A cysteine near the end of a helix sat at the heart of this site, with hydrophobic neighbors close by and charged residues farther out. The target was a maturase from a Blastocatellia bacterium, possibly a single domain of it, and the binder was an antibody Fv. Structures and binding changes alike came from a prediction model's assessment of each interface, and nothing was measured.

Target sequence: MCLQNQAISDPGSVKRVAEWCKKNRHRRVKDQFNRLNAKLRGYYNYYGVRGNYASLNEFFQQVQRLHLKWLNRRSQRQSYTWAGYRELIQCFALARPRIVGRTSCLIVSR

Starting antibody: VH: QVQLVQSGAEVKKPGESVKVSCKASGYTFEDFAMHWVRQAPGQGLEWMGWIFHFYGLDQYNEKFKGRVTITADKSTSTAYMELSSLRSEDTAVYYCARLGPDASYWGQGTTVTVSS VL: DIQMTQSPSSLSASVGDRVTITCKASQNIDGYLAWYQQKPGKAPKLLISSDNTLASGVPSRFSGSGSGTDFTLTISSLQPEDFATYFCQQTATGLFTFGQGTKVEIK

Numbering ran sequentially along each chain rather than by an antibody scheme, and residues with no chain label below are the target's. At the start, heavy-chain Trp50 and Phe52 and light-chain Phe96 surrounded that cysteine, Cys91. Salt bridges joined heavy-chain Arg98 to Glu87, heavy-chain Asp102 to Arg86, and light-chain Asp51 to Arg96. Each candidate was built on the working design, the best so far, and compared with it.

The first candidate carried heavy-chain Phe54Trp in CDR-H2, where the phenylalanine lay against the target's Gln78 and Tyr80. The swap was predicted to be neutral and was not kept. Tryptophan only grazed Gln78, while heavy-chain Trp50 reached Phe92 and heavy-chain Leu57 reached Val29, so gains and losses may have canceled.

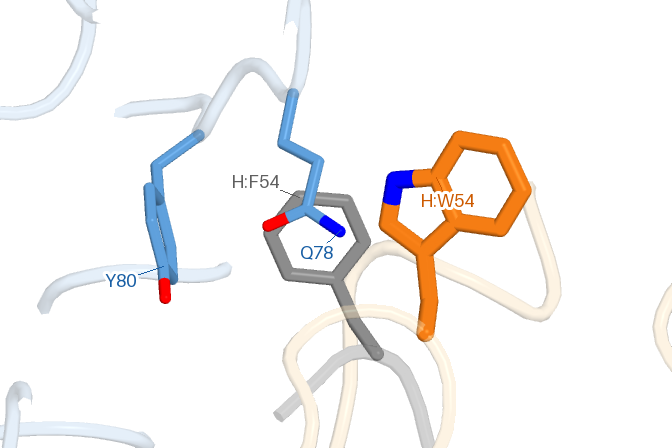
Heavy-chain Phe54Trp is shown near Gln78 and Tyr80, with the old side chain gray, the new one orange and target residues blue. These views use one predicted model apiece and draw its polar contacts as dashes; the discussion ignores those that don't recur across predictions.

Heavy-chain Thr28Lys changed a CDR-H1 residue that only brushed the target's Gln78. It was predicted to be harmless but no improvement, and was dropped. Lysine stayed just as peripheral, apparently finding no partner for its charge.

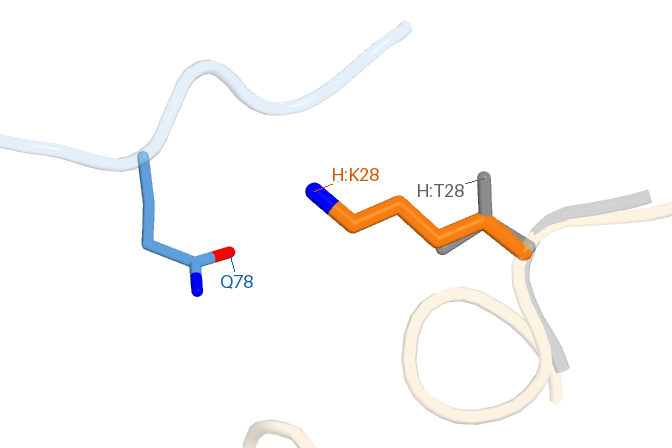
Heavy-chain Thr28Lys is shown beside the target's Gln78.

Next came heavy-chain Tyr55Asp, Leu57Val and Asp102Lys with light-chain Phe96Tyr. The old residues touched, respectively, Val29, Tyr80 and Leu88; Phe92; Arg86; and Gln90 and Cys91. This candidate was predicted to bind far more weakly. The model could not place it reliably, so its contacts were unknown. Putting a carboxylate in a hydrophobic patch and a positive charge opposite Arg86 were both plausible causes.

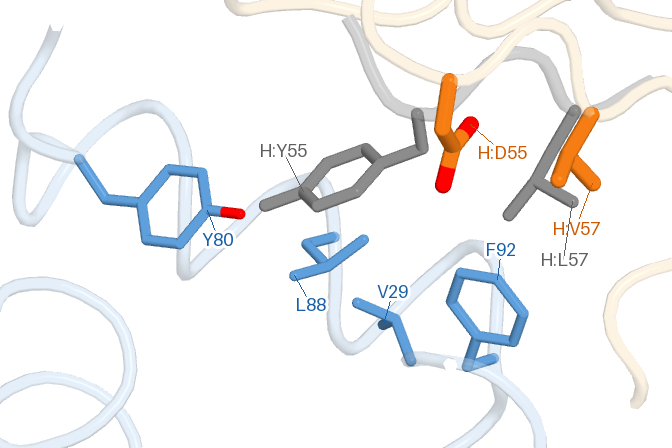
Heavy-chain Tyr55Asp and Leu57Val are overlaid on the earlier pose, with the target's Val29, Tyr80, Leu88 and Phe92.

Heavy-chain Phe54Gly removed the ring that rested on the target's Gln78 and Tyr80. It was predicted to improve binding and became the working design. Glycine itself hardly met Gln78, but heavy-chain Trp50, Phe52 and Leu57 gained Phe92, Glu87 and Val29 respectively, while heavy-chain Tyr55 lost Val29. Tryptophan had produced some of the same gains without benefit, so glycine's backbone freedom may have helped the loop settle.

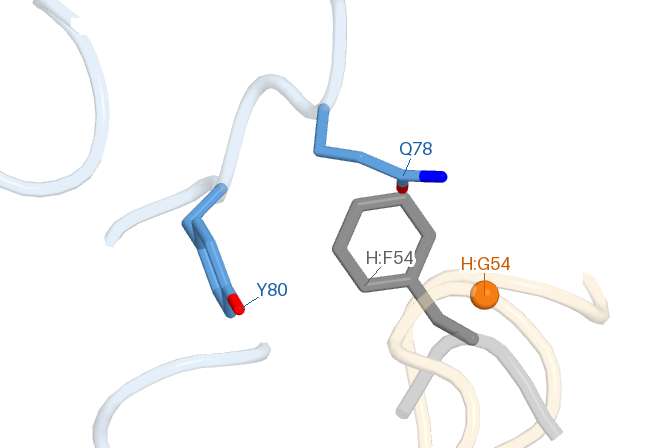
Heavy-chain Phe54Gly is shown with the target's Gln78 and Tyr80.

In CDR-H1, heavy-chain Asp31His replaced a residue now in only faint contact with the target's Thr81 and Gly84. Predicted binding was about unchanged, and the swap was set aside. Histidine hydrogen-bonded to the Ser79 backbone, but a bond at the rim may be worth little more than the water it displaces.

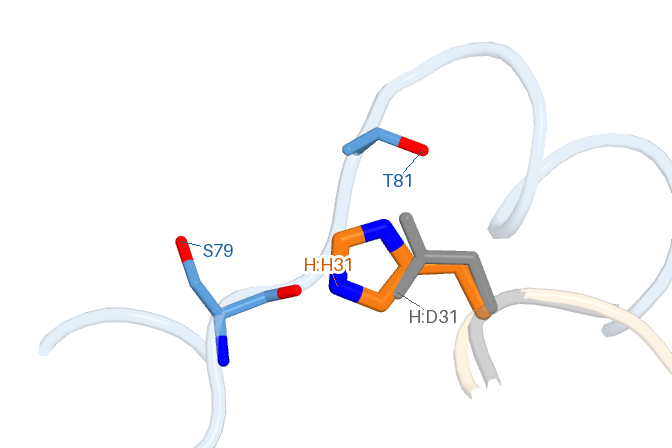
Heavy-chain Asp31His is shown with the target's Ser79 and Thr81.

Heavy-chain Pro101Leu altered CDR-H3 where proline leaned on the target's Arg86. This was predicted to be neutral, so proline stayed. Leucine touched both Arg86 and Gln90, and light-chain Asp30 bonded to Arg96 through backbone, but heavy-chain Arg98 no longer nestled against Glu87. Contacts seemed to be traded rather than added.

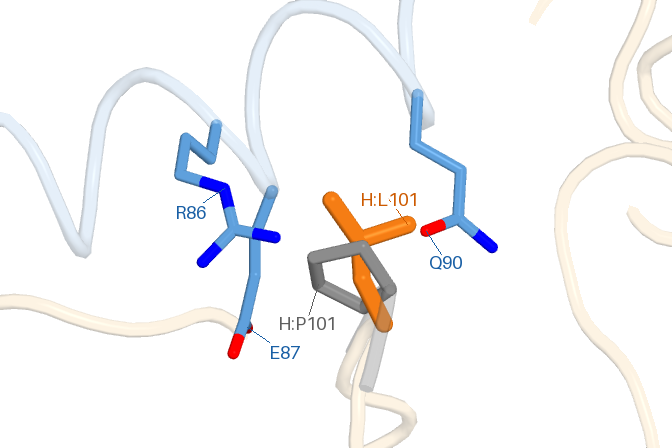
Heavy-chain Pro101Leu is shown with the target's Arg86, Glu87 and Gln90.

Another candidate combined heavy-chain Phe32Met and Tyr55Asn with light-chain Gly31Thr and Ser49Tyr. The phenylalanine covered Ala83, Gly84 and Glu87, the tyrosine met Tyr80, the glycine skimmed Arg96, and the framework serine had no consistent partner. The set underperformed in silico. Methionine missed Gly84, asparagine met Gln78 instead of Tyr80, and the light-chain swaps added nothing. Losing the aromatic rings was a likely cost, though neither was tested alone.

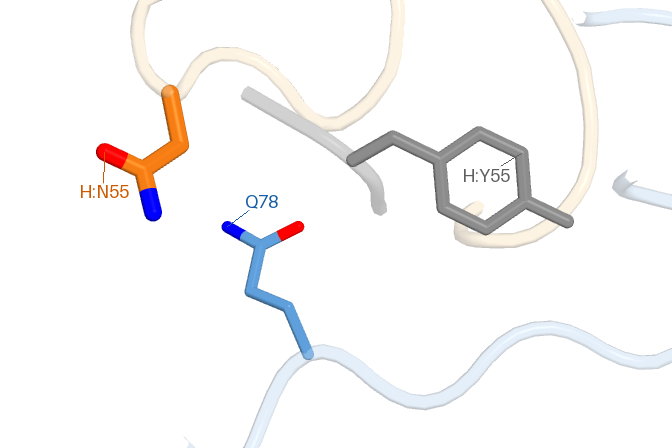
Heavy-chain Tyr55Asn is shown near the target's Gln78, with the old binder overlaid on the new pose.

Heavy-chain Asp31His and Pro101Leu returned alongside heavy-chain Phe32Tyr and Phe52Ala. The aspartate lay near Thr81 and Gly84, the proline on Arg86, the first phenylalanine on Ala83, Gly84 and Glu87, and the second on Glu87, Leu88 and Cys91. Together the swaps were predicted to impair binding. Tyrosine kept its predecessor's partners, whereas alanine lost steady contact altogether. Since the returning swaps had each been neutral, the missing ring at heavy-chain 52 was the leading suspect.

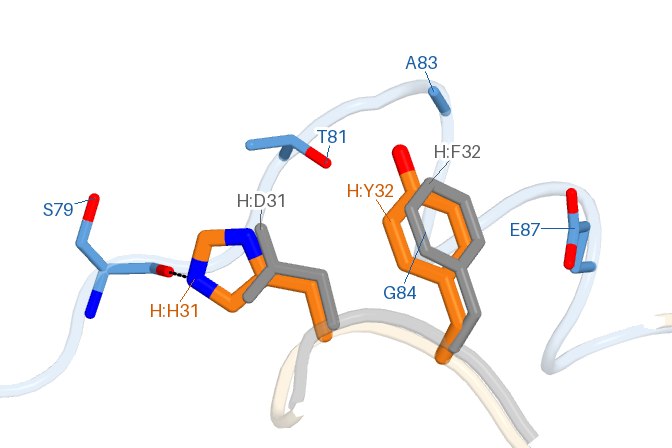
Heavy-chain Phe32Tyr and Asp31His are shown with the target's Ser79, Thr81, Ala83, Gly84 and Glu87.

Heavy-chain Phe32Leu and Leu57Ser were then joined with light-chain Thr91Val and Thr93Leu in CDR-L3. The phenylalanine covered the Ala83 to Glu87 stretch, the leucine bridged Val29 and Phe92, and both threonines lay loosely by Ala93. The combination was predicted to be strongly deleterious. The antibody shifted, bringing heavy-chain Leu32 to Tyr47, heavy-chain Ser57 to Arg102 and Thr103, and light-chain Val91 to Asn45 and Tyr46. Weakened hydrophobic anchoring may have let it slide.

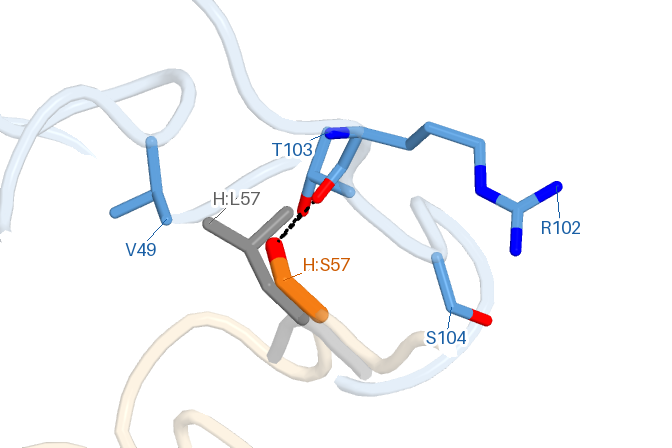
Heavy-chain Leu57Ser is shown with the target's Val49, Arg102, Thr103 and Ser104, the old binder overlaid on the new pose.

Heavy-chain Ala33His enlarged a CDR-H1 residue that just reached the target's Glu87 and Cys91. On its own, it was predicted to be harmful. Histidine pressed against both and hydrogen-bonded to Glu87, but heavy-chain Phe52 lost Cys91. A bulky polar ring may have cost more in this central spot than its bond repaid.

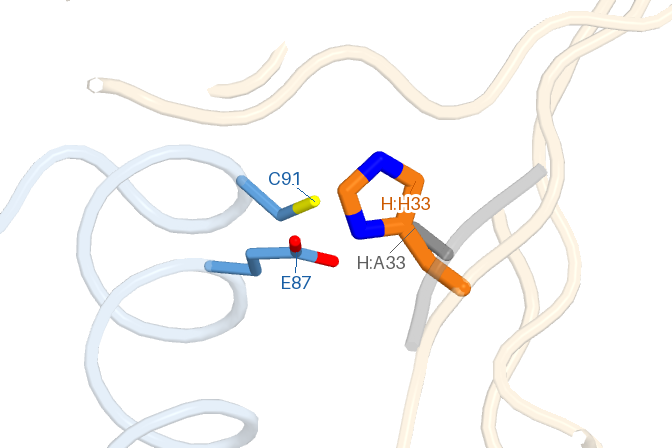
Heavy-chain Ala33His is shown with the target's Glu87 and Cys91.

The following candidate held heavy-chain Gly54Asn and Leu99Phe with light-chain Thr91Ala. All replaced light contacts: glycine with Gln78, leucine with Glu87 and Gln90, and threonine with Gln90 and Ala93. Binding was predicted to weaken. Asparagine gained a backbone hydrogen bond with Gln78 and little else changed, so the contacts did not explain the loss.

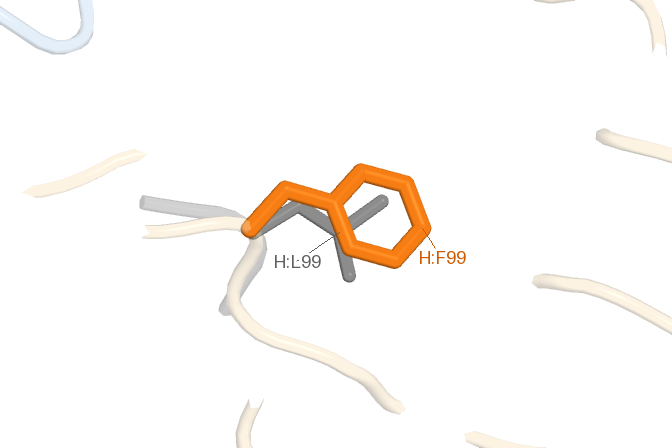
Heavy-chain Leu99Phe is shown, with no target residue near enough to draw.

Heavy-chain Asp31His and Ala33Val were paired with light-chain Thr91Ser. The aspartate had skirted Thr81 and Gly84, the alanine Glu87 and Cys91, and the threonine Gln90 and Ala93. This candidate outperformed the working design in silico and replaced it, carrying all three swaps forward. Valine fitted against Glu87 and Cys91 and made a backbone hydrogen bond with Glu87. Histidine bonded to Gln78, serine remained marginal, and heavy-chain Phe52 traded Glu87 and Cys91 for Tyr80. Compact, nonpolar valine plausibly suited the space where histidine had underperformed, although it was never isolated.

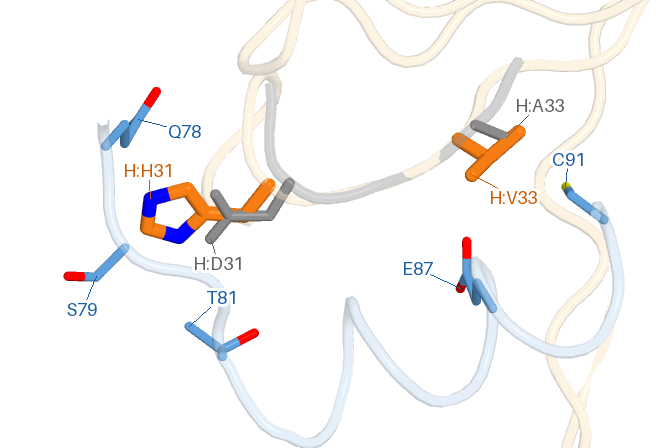
Heavy-chain Asp31His and Ala33Val are shown with the target's Gln78, Ser79, Thr81, Glu87 and Cys91.

Heavy-chain Tyr55Phe took the hydroxyl from a residue that now lay along the target's Gln78, Ser79 and Tyr80 and bonded to the Ser79 backbone. It was predicted to be neutral and was not adopted. Phenylalanine settled among Leu71, Tyr80 and Leu88, and heavy-chain Gly54 gained a backbone bond with Tyr80. Hydrophobic burial apparently offset the lost polar contact.

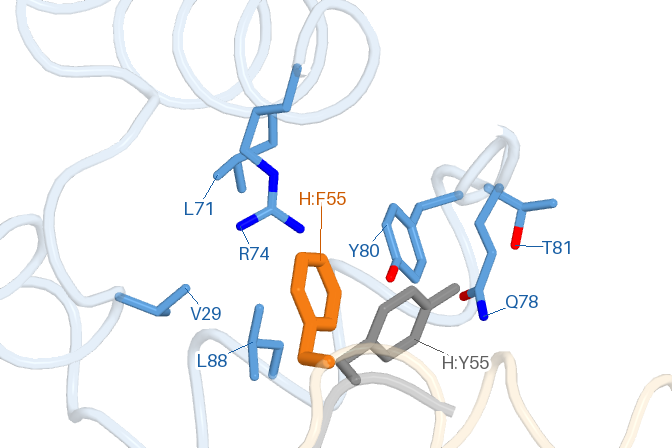
Heavy-chain Tyr55Phe is shown with target residues including Leu71, Gln78, Tyr80 and Leu88.

Heavy-chain Gly54Tyr and Leu57Ile came with light-chain Tyr32Phe and Gly94Ser. The heavy-chain residues had brushed Gln78 and rested on Val29. The light-chain tyrosine lay on Ala93, Leu94 and Arg96, bonding to the Leu94 backbone, and the light-chain glycine hovered by Cys91 and Ala93. The candidate was predicted to bind more weakly. The new tyrosine bonded to Ser79, serine bonded to the Cys91 backbone, and isoleucine met Phe92. However, phenylalanine lost Leu94, and heavy-chain His31 and Val33 lost their hydrogen bonds. Those losses, or renewed bulk at heavy-chain 54, could have been responsible.

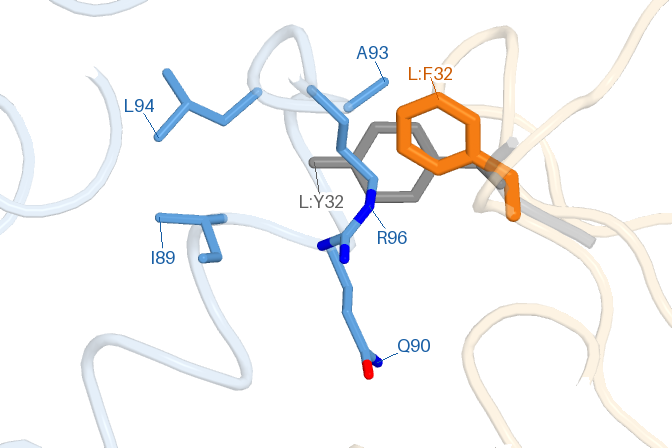
Light-chain Tyr32Phe is shown with the target's Ile89, Gln90, Ala93, Leu94 and Arg96.

A further candidate combined heavy-chain Phe32Tyr, Val33Arg and Tyr55Ser with light-chain Gly31Ile. The old residues met, in order, Ala83, Gly84 and Glu87; Glu87 and Cys91; the Gln78 to Tyr80 loop; and, faintly, Arg96. It was predicted to impair binding severely. The antibody took a different pose, with tyrosine at Asp10 and arginine at Ile8 and Tyr46. Arginine was probably too large for the original site, and serine too small to replace a ring.

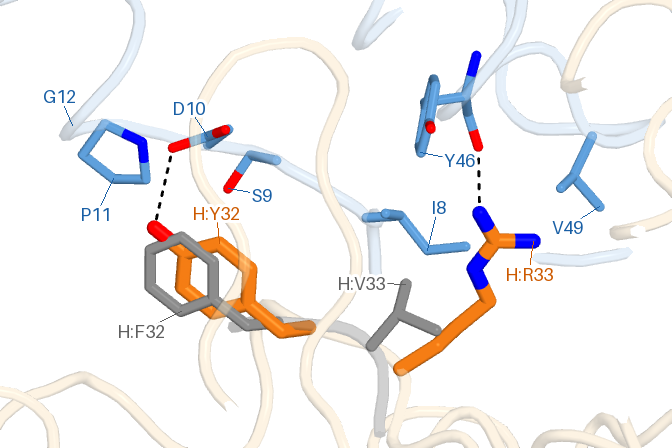
Heavy-chain Phe32Tyr and Val33Arg are shown with target residues including Ile8, Asp10 and Tyr46, the old binder overlaid on the new pose.

Heavy-chain Phe29Leu, Phe52His and Tyr55Phe were tried with light-chain Asp30Asn. The first phenylalanine had no regular target partner, the second touched Tyr80, Gly84 and Leu88, the tyrosine followed the Gln78 to Tyr80 loop, and the aspartate formed a salt bridge with Arg41. The set was predicted to be beneficial, and all four swaps were kept. Heavy-chain Phe55 sat among Val29, Leu71, Tyr80 and Leu88, and heavy-chain His52 retained Tyr80 and Leu88. Leucine stayed off the target, and asparagine gave up the salt bridge. Heavy-chain His31 and Val33 lost hydrogen bonds but gained Tyr80 and Leu88 respectively. Better hydrophobic packing was a plausible reason, though heavy-chain Tyr55Phe alone had been neutral and presumably needed its companions.

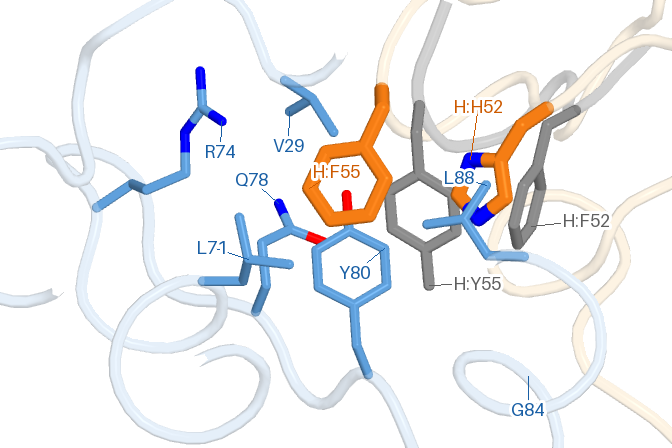
Heavy-chain Tyr55Phe and Phe52His are shown with target residues including Val29, Leu71, Tyr80 and Leu88.

That candidate was the best overall, with a confidently modelled interface and far tighter predicted binding than the start. It carried heavy-chain Phe29Leu, Asp31His, Ala33Val, Phe52His, Phe54Gly and Tyr55Phe, plus light-chain Asp30Asn and Thr91Ser.

Final antibody: VH: QVQLVQSGAEVKKPGESVKVSCKASGYTLEHFVMHWVRQAPGQGLEWMGWIHHGFGLDQYNEKFKGRVTITADKSTSTAYMELSSLRSEDTAVYYCARLGPDASYWGQGTTVTVSS VL: DIQMTQSPSSLSASVGDRVTITCKASQNINGYLAWYQQKPGKAPKLLISSDNTLASGVPSRFSGSGSGTDFTLTISSLQPEDFATYFCQQSATGLFTFGQGTKVEIK

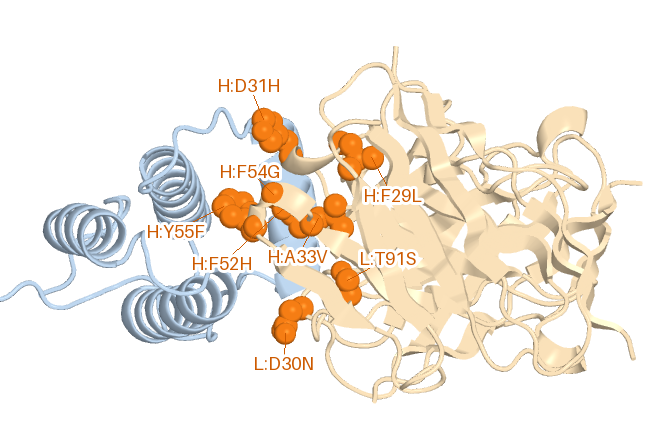
The final complex is shown with the target pale blue, the binder pale orange and side chains that differ from the start as orange spheres.

The predictions favored a binder that covered the target's hydrophobic surface from Tyr80 and Leu88 across to Cys91 and Phe92. On the heavy chain, that meant rings at 52 and 55, glycine at 54, a compact residue such as valine at 33, and retention of Phe32, Trp50 and Leu57, with light-chain Phe96 beside Cys91. Of the favorable swaps, only the glycine was predicted to help on its own. Around this core, the favored designs kept heavy-chain Arg98 opposite Glu87, heavy-chain Asp102 opposite Arg86, light-chain Asp51 opposite Arg96, and light-chain Tyr32 bonded to the Leu94 backbone. The predictions argued against bulky polar residues at heavy-chain 33 and, from combined swaps only, against small polar residues at heavy-chain 55 or 57 and removing the ring at heavy-chain 32 or 52. An added hydrogen bond alone was no assurance of better predicted binding.